# Mutating a helical minibinder against a Thermodesulfobacteriales nucleotidyl transferase domain

The target, from a polymerase nucleotidyl transferase domain-containing protein: MANNNKWTQKLRKLLNEFCEKNKVEEVEVYLFGSRAWGKPMRASDFDLVIKGPSYIISELREFLEESTFPYEVDVVWWEELSDELRKKILTQGEKWI

The 66-residue starting binder: SLPESLRRLLARGEAFIRENYPGDEKILRRLRRAIAGAEDDPDHREILAPVFTPAEAERFRRYEAQ

Structure prediction before any mutation:
Amino acid sequence: MANNNKWTQKLRKLLNEFCEKNKVEEVEVYLFGSRAWGKPMRASDFDLVIKGPSYIISELREFLEESTFPYEVDVVWWEELSDELRKKILTQGEKWI
Amino acid sequence: SLPESLRRLLARGEAFIRENYPGDEKILRRLRRAIAGAEDDPDHREILAPVFTPAEAERFRRYEAQ
Repeated sequence: MANNNKWTQKLRKLLNEFCEKNKVEEVEVYLFGSRAWGKPMRASDFDLVIKGPSYIISELREFLEESTFPYEVDVVWWEELSDELRKKILTQGEKWI
Repeated sequence: SLPESLRRLLARGEAFIRENYPGDEKILRRLRRAIAGAEDDPDHREILAPVFTPAEAERFRRYEAQ
């Protein structure tokens, strides 16, 4: 398992807690960017895209900001992405939810 | 409240960062969050993994030994 798996697992646990606490259903979450298909640096952010209702974006951002998670987490809404990036995420991203 | 060892780690980490990465608020924020979220982990290397590369961690250990 890679050196960053501990923090990846912690972030995935936080996402599951968010969804359970807020009774979020019909949502998909993908990891994309350098941690999914690139060469992550020591300080690399986590790039997450949310496929679901748009209100989840701001609520998840706030939840993560109130946590003690040390890395930056960039949360992006699926509908704001280009078709090219969506295709790349579906083929090279990591589906977490 | 933080255990004394973690309070010392925070103080030394902040001093090291200010000296070596002046004005880098992102790395300071990471340090503060990593320590605040520590679960009484005695391995400071694991706590600081989000903050420093292995080379920077070695430099920090030397800084702490002074």

The site combined the target's helical residues Lys6, Trp7, Lys10, Leu64 and Glu65 with loops carrying Arg42 to Asp45 and Ser67 to Glu72. It offered acidic side chains, exposed backbone, basic side chains and a hydrophobic patch formed by Trp7, Pro70 and Tyr71.

The binder initially presented Lys26, Arg29, Arg30 and Arg33 from helix 2 to the acidic region. Its Asp41 and Glu46 paired with the target's Lys6, while its Pro50 rested on the hydrophobic patch.

All structures and outcomes here were computed, and no binding was measured experimentally. Each design was made from, and compared with, the best one so far, called the reference. Mutations always refer to the binder.

## Design 1: D41Y

D41Y left the modelled interface essentially unchanged. Asp41, in the loop before helix 3, had formed a salt bridge with the target's Lys6. Tyrosine instead hydrogen-bonded to that residue's backbone and lay against Lys6 and Trp7. The aromatic contact may simply have offset the lost charge pair. The starting binder remained the reference.

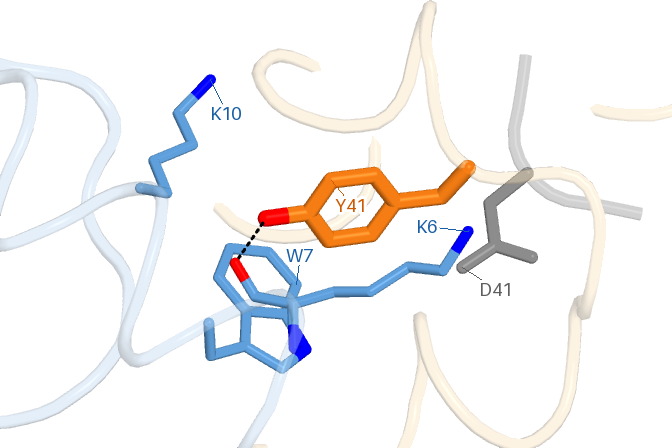
D41Y near target Lys6, Trp7 and Lys10, with the old binder laid onto the new pose (old side chain gray, new orange, target blue). Each close-up shows one of several predicted models, with close polar atoms joined by dashes; the description keeps to bonds found in a majority of the models.

## Design 2: R8A, K26R, E46D

With R8A, K26R and E46D, the modelled interface improved. Position 8 in helix 1 made no steady target contact either way. Arg26 in helix 2 lacked the lysine's salt bridge to target Asp45, and the shorter Asp46 in helix 3 lost the one to target Lys6.

The gains came elsewhere: the binder's Arg33 added contacts with the target's Leu64 backbone and Thr68, and its Ala34 settled against Pro70. Helix 2 may have seated better, though no single mutation can be credited. All three were carried forward.

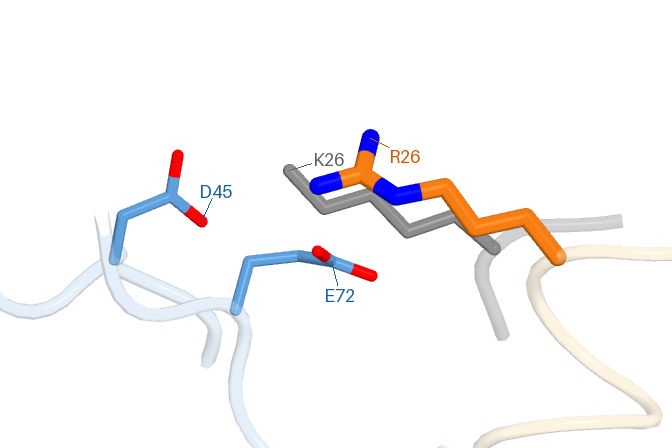
K26R beside target Asp45 and Glu72.

## Design 3: R30N, R33D, D46V, P50R

The modelled interface deteriorated sharply under R30N, R33D, D46V and P50R, and the binder could not be placed reliably. Positions 30 and 46 had been peripheral in the reference, but Arg33 had hydrogen-bonded to the target backbone at Leu64, Glu65, Ser67 and Phe69. Aspartate cannot donate those bonds, and arginine at position 50 probably suited the hydrophobic patch poorly. The reference stayed.

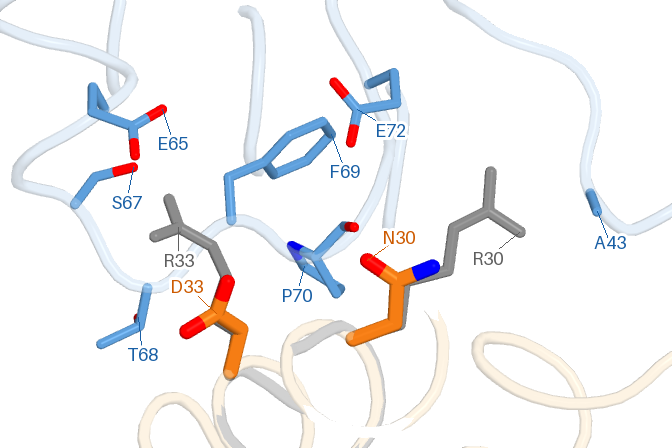
R33D and R30N laid onto the earlier pose, near target Ala43, Glu65, Ser67 to Pro70 and Glu72.

## Design 4: R33L, P50V, T53W

R33L, P50V and T53W also caused a large deterioration, leaving no dependable model of the complex. Leucine removed Arg33's hydrogen-bonding group, valine replaced the proline ring that had met target Trp7, Pro70 and Tyr71, and tryptophan enlarged a loop residue that had only grazed target Arg42. Any of these could have contributed, and none was kept.

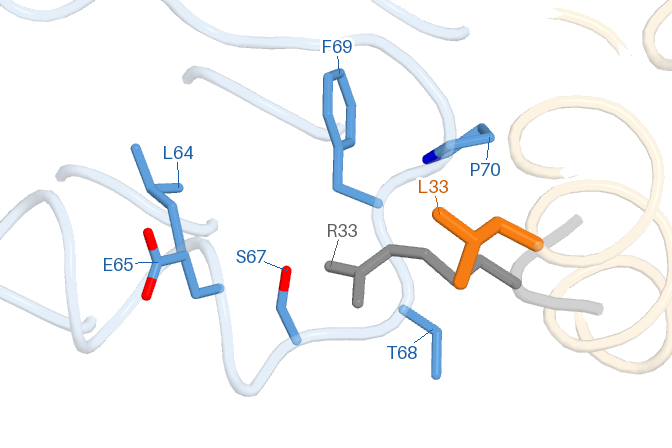
R33L with target Leu64, Glu65 and Ser67 to Pro70.

## Design 5: R29F, R33Y, P50W

Combining R29F, R33Y and P50W made the modelled interface deteriorate severely, with the binder's position uncertain. Arg29 in helix 2 had formed salt bridges with target Glu65 and Glu72, which phenylalanine cannot do. Tyrosine was unlikely to reproduce Arg33's backbone bonds, and tryptophan may have overfilled Pro50's space. The set was dropped.

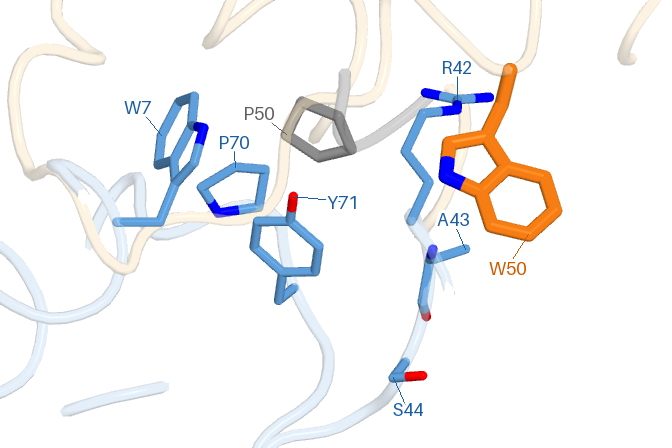
P50W laid onto the earlier pose, among target Trp7, Arg42 to Ser44, Pro70 and Tyr71.

## Design 6: G37P, D43S, A49L

After G37P, D43S and A49L, the modelled interface deteriorated greatly and no trustworthy placement emerged. Gly37 had sat close to target Thr68, loop residue Asp43 had bonded through its backbone to target Lys6, and Ala49 had brushed target Trp7, Arg42 and Tyr71. Proline may have distorted helix 2, or leucine may have crowded the helix 3 contact. The reference was retained.

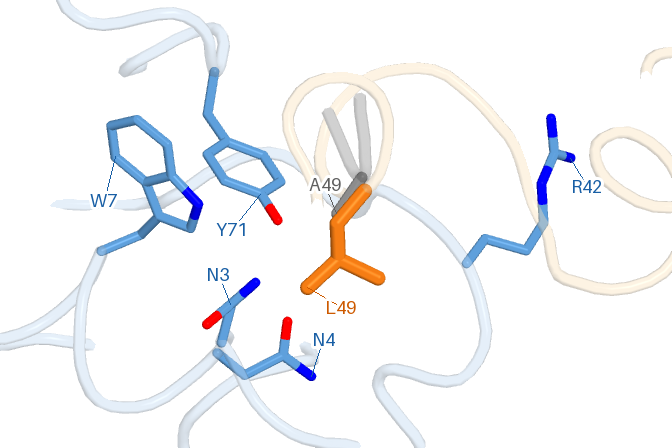
A49L near target Asn3, Asn4, Trp7, Arg42 and Tyr71.

## Design 7: A34Q

A34Q alone brought a large deterioration, and the complex could no longer be modelled with confidence. Ala34 in helix 2 had sat directly against the target's Pro70. A longer, polar side chain probably could not fit where a methyl group met that ring. Alanine stayed.

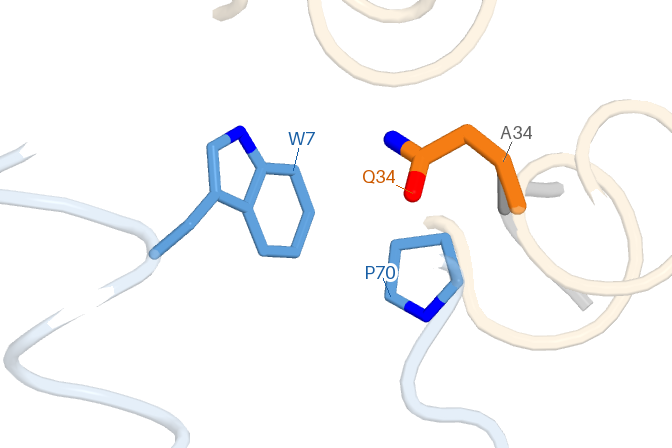
A34Q beside target Trp7 and Pro70.

## Design 8: R30W

The modelled interface deteriorated with R30W. Arg30 had made only glancing contact with target Ala43, Asp45, Pro70 and Glu72, whereas tryptophan lay against Pro70 and Tyr71. However, the binder shifted: its Arg29 lost the salt bridge to target Glu65, and its Arg33 lost backbone bonds to Leu64 and Glu65. The ring's new contacts apparently did not repay those losses, and it was discarded.

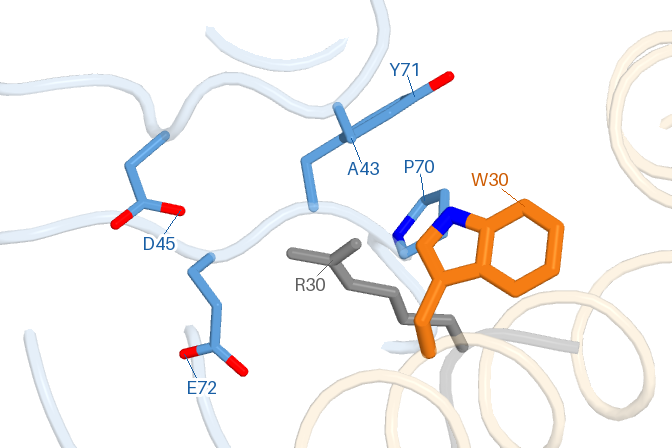
R30W among target Ala43, Asp45 and Pro70 to Glu72.

## Design 9: A15E, I27K, D41E, R61Y

Together, A15E, I27K, D41E and R61Y improved the modelled interface. Positions 15, 27 and 61, in helices 1, 2 and 4, had no steady target contact before or after. Glu41 kept the salt bridge to target Lys6 but gave up the one to Lys10.

Meanwhile, the binder's Arg30 engaged the target's Ala43 backbone, Tyr71 and Glu72. That may explain the gain, although the responsible mutation is unknown. This design became the reference.

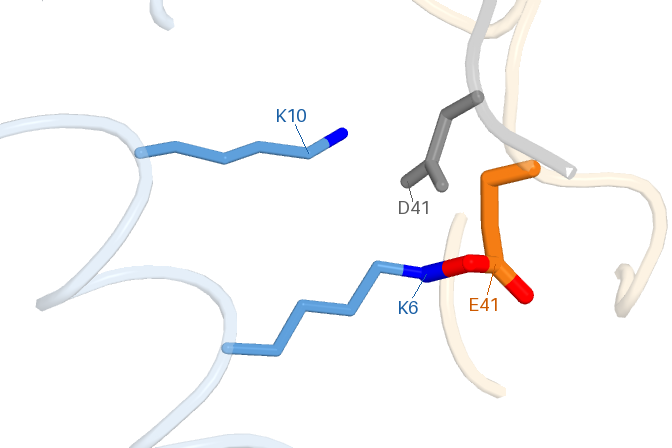
D41E with target Lys6 and Lys10.

## Design 10: H44F

H44F improved the modelled interface. Neither histidine nor phenylalanine at this helix 3 position made steady contact with the target, and the binder's Glu41 and Ala36 actually lost contacts with target Lys6 and Thr68, respectively. The contacts therefore do not explain the result, though an effect on the binder's own packing is possible. Phe44 was carried forward.

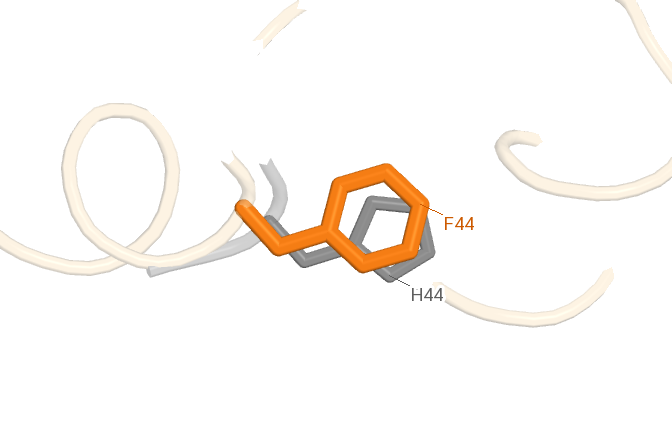
H44F, with no target residue close enough to be drawn.

## Design 11: A36L

A36L made the modelled interface deteriorate. Both side chains at this helix 2 position only skimmed target Thr68, so the extra bulk bought no real contact. The binder's Arg33 gained a salt bridge to target Glu65 but lost its bond to the Leu64 backbone, and its Ala49 lost a backbone bond to target Arg42. Leucine may have nudged the binder out of register and was not kept.

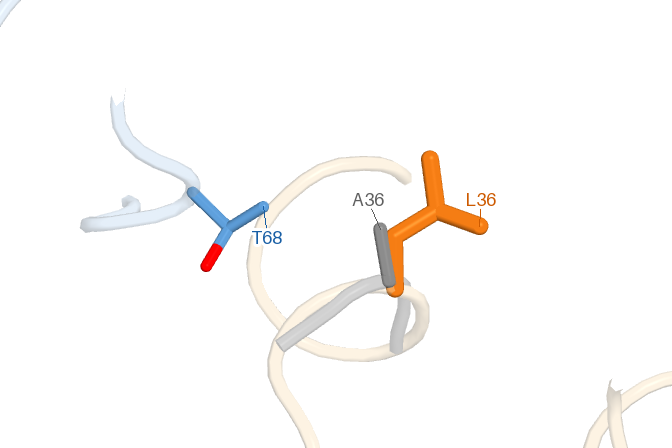
A36L next to target Thr68.

## Design 12: R29W, A34G, L48A

A steep deterioration of the modelled interface followed R29W, A34G and L48A. Trp29 lay against target Pro70, Tyr71 and Glu72 but forfeited the arginine's salt bridges. Gly34 lacked the methyl group that had met target Trp7 and Pro70, and Ala48 in helix 3 lost a marginal contact with target Arg42. The added aromatic surface apparently could not compensate, so the reference stood.

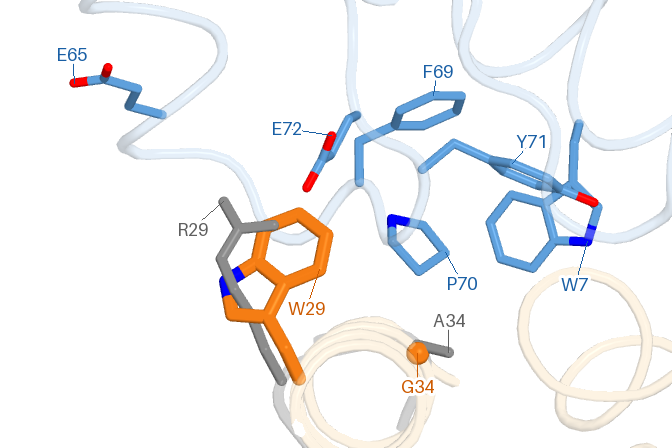
R29W and A34G near target Trp7, Glu65 and Phe69 to Glu72.

## Design 13: R29Q

On its own, R29Q caused the modelled interface to deteriorate sharply. Where arginine had bridged target Glu65 and Glu72, glutamine made no steady contact. The binder's Arg30 also left target Pro70 and Tyr71, and its Arg33 lost the Leu64 bond. This suggests that Arg29's charge and reach helped hold its neighbours in place. Arginine was retained.

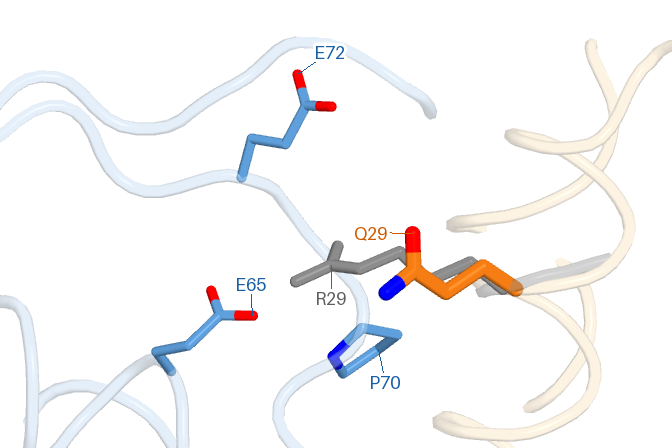
R29Q near target Glu65, Pro70 and Glu72.

## Design 14: A34V, A49Y, P50V, F52N

With A34V, A49Y, P50V and F52N, the modelled interface deteriorated badly and the binder had no reliable position. Ala34 and Pro50 had both met the target's hydrophobic patch, Ala49 had bonded through its backbone to target Arg42, and loop residue Phe52 had lain at that arginine's edge. Branched or bulky replacements may have prevented close approach. Nothing was carried forward.

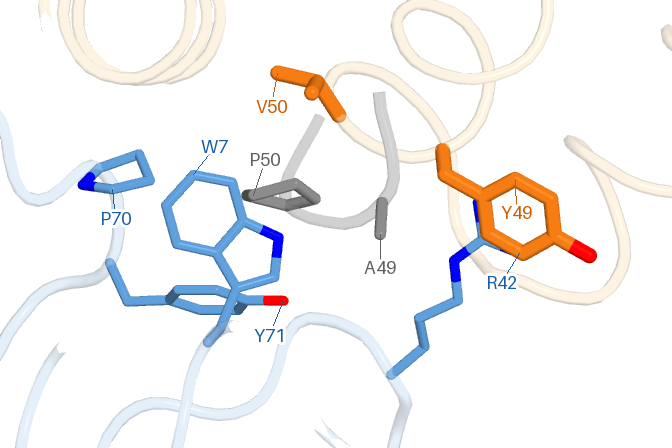
A49Y and P50V laid onto the earlier pose, by target Trp7, Arg42, Pro70 and Tyr71.

## Design 15: R29Q, A34G, F52W

R29Q, A34G and F52W produced a major deterioration, with no convincing placement of the binder. R29Q had already been damaging alone. Removing Ala34's contact with target Trp7 and Pro70 may have compounded it, while the effect of tryptophan near target Arg42 cannot be separated out. The reference was unchanged.

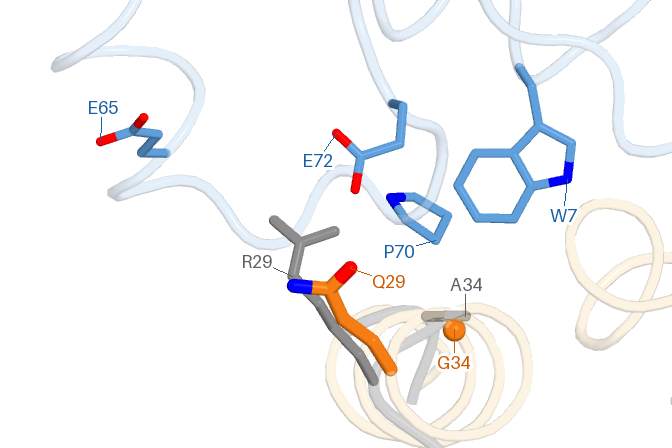
A34G and R29Q with target Trp7, Glu65, Pro70 and Glu72.

## Design 16: R30A, I47R, F52A

The modelled interface deteriorated heavily with R30A, I47R and F52A, leaving the arrangement unresolved. In the reference, Arg30 had bonded to the target's Ala43 backbone, paired with Asp45 and rested against Pro70 and Tyr71, a reach alanine lacks. Ile47 and Phe52 had only light contact with target Trp7 and Arg42, respectively, but might have supported the binder's fold. All three mutations were dropped.

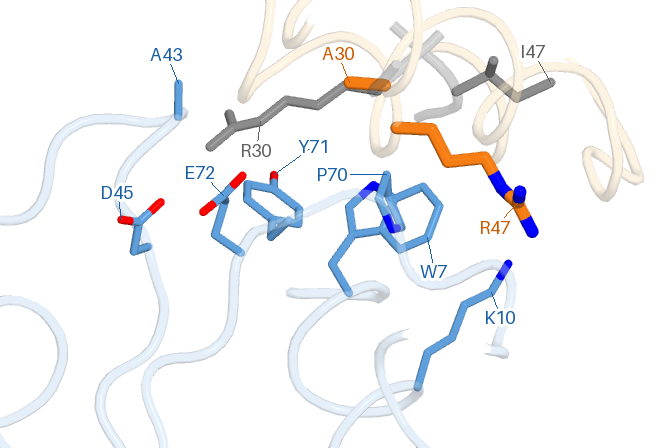
R30A and I47R laid onto the earlier pose, near target Trp7, Lys10, Ala43, Asp45 and Pro70 to Glu72.

## Design 17: R29K, R33P, A49D

Introducing R29K, R33P and A49D led to a large deterioration of the modelled interface. Lys29 still paired with target Glu72 but not Glu65. Pro33 touched target Pro70 but lost all of the arginine's backbone bonds, and it may have strained helix 2. Asp49 gained a salt bridge to target Arg42, apparently too little to compensate. The reference stayed.

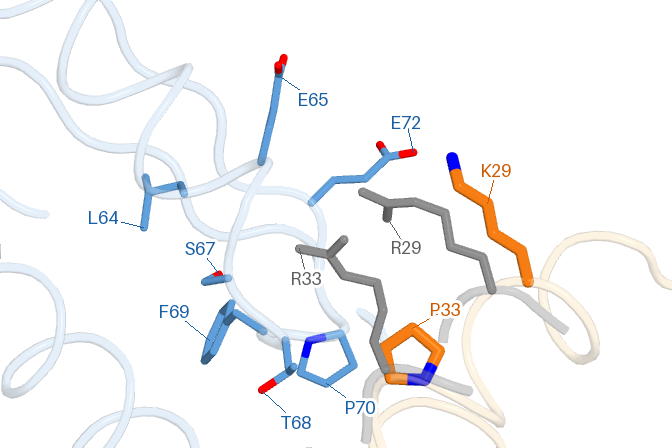
R33P and R29K with target Leu64, Glu65, Ser67 to Pro70 and Glu72.

## Design 18: E39D, D46E, E64Y

Under E39D, D46E and E64Y, the modelled interface deteriorated greatly. Asp39, in the loop after helix 2, gained a salt bridge to target Lys10. Glu46 kept its backbone bond to target Trp7 but paired with Arg42, whereas Asp46 in this reference had paired with Lys6. Position 64 in helix 4 stayed clear of the target.

The binder's Arg30 and Arg33 lost contacts with target Pro70 and Leu64, respectively, so the new peripheral pairings may have disturbed the central fit. The set was rejected.

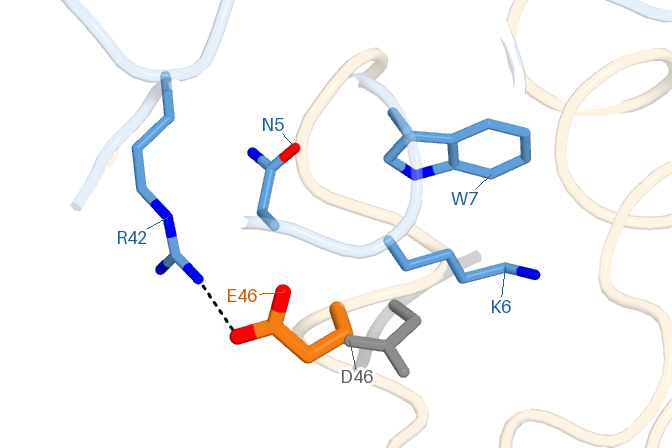
D46E among target Asn5, Lys6, Trp7 and Arg42.

## Design 19: R26Y, R33F, P50E

R26Y, R33F and P50E made the modelled interface deteriorate drastically, and no credible complex was predicted. Arg26 had by now formed a salt bridge with target Asp45, which tyrosine cannot make. Phenylalanine could not supply Arg33's hydrogen bonds, and glutamate put a charge where Pro50 had met the hydrophobic patch. None was adopted.

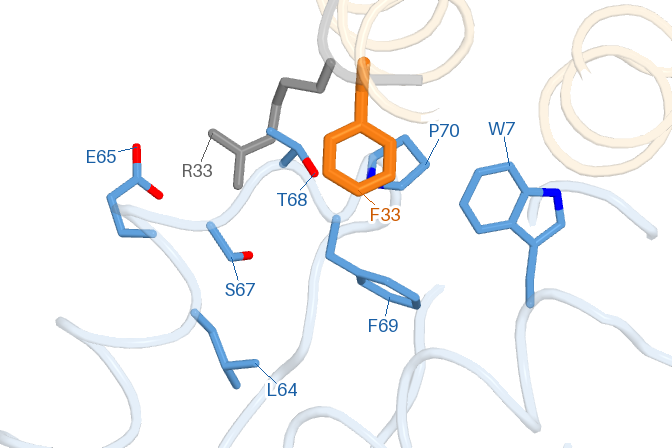
R33F laid onto the earlier pose, near target Trp7, Leu64, Glu65 and Ser67 to Pro70.

## What this target wants from a binder

The best design overall was design 10, carrying R8A, A15E, K26R, I27K, D41E, H44F, E46D and R61Y. Its modelled interface was confident and far better than the starting one.

Its sequence: SLPESLRALLARGEEFIRENYPGDERKLRRLRRAIAGAEDEPDFRDILAPVFTPAEAERFYRYEAQ

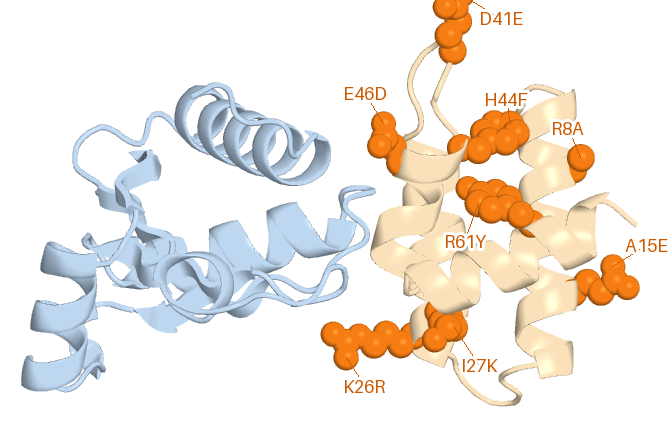
The whole final complex, with the target pale blue, the binder pale orange and side chains that differ from the start as orange spheres.

The predictions favored an arginine-rich face on helix 2. The binder's Arg29 bridged target Glu65 and Glu72, Arg26 and Arg30 paired with Asp45, and Arg33 bonded to the backbone between Leu64 and Phe69. Single mutations supported arginine at positions 29 and 30. Every design replacing Arg33 fared far worse, though each carried other mutations too.

Against the target's hydrophobic patch, the predictions favored compact nonpolar residues: Ala34 and Pro50, the latter also never tested alone. Nearby, the binder's Asp46 paired with target Lys6, while its Ala49 backbone and Pro54 met target Arg42.

The modelled results argued against trading the arginines for neutral or aromatic residues, enlarging Ala34 or Ala36, and adding peripheral salt bridges at the expense of central contacts. Every improvement kept Arg29, Arg30, Arg33, Ala34 and Pro50 and included a mutation with no steady target contact, so positions outside the interface also deserve attention.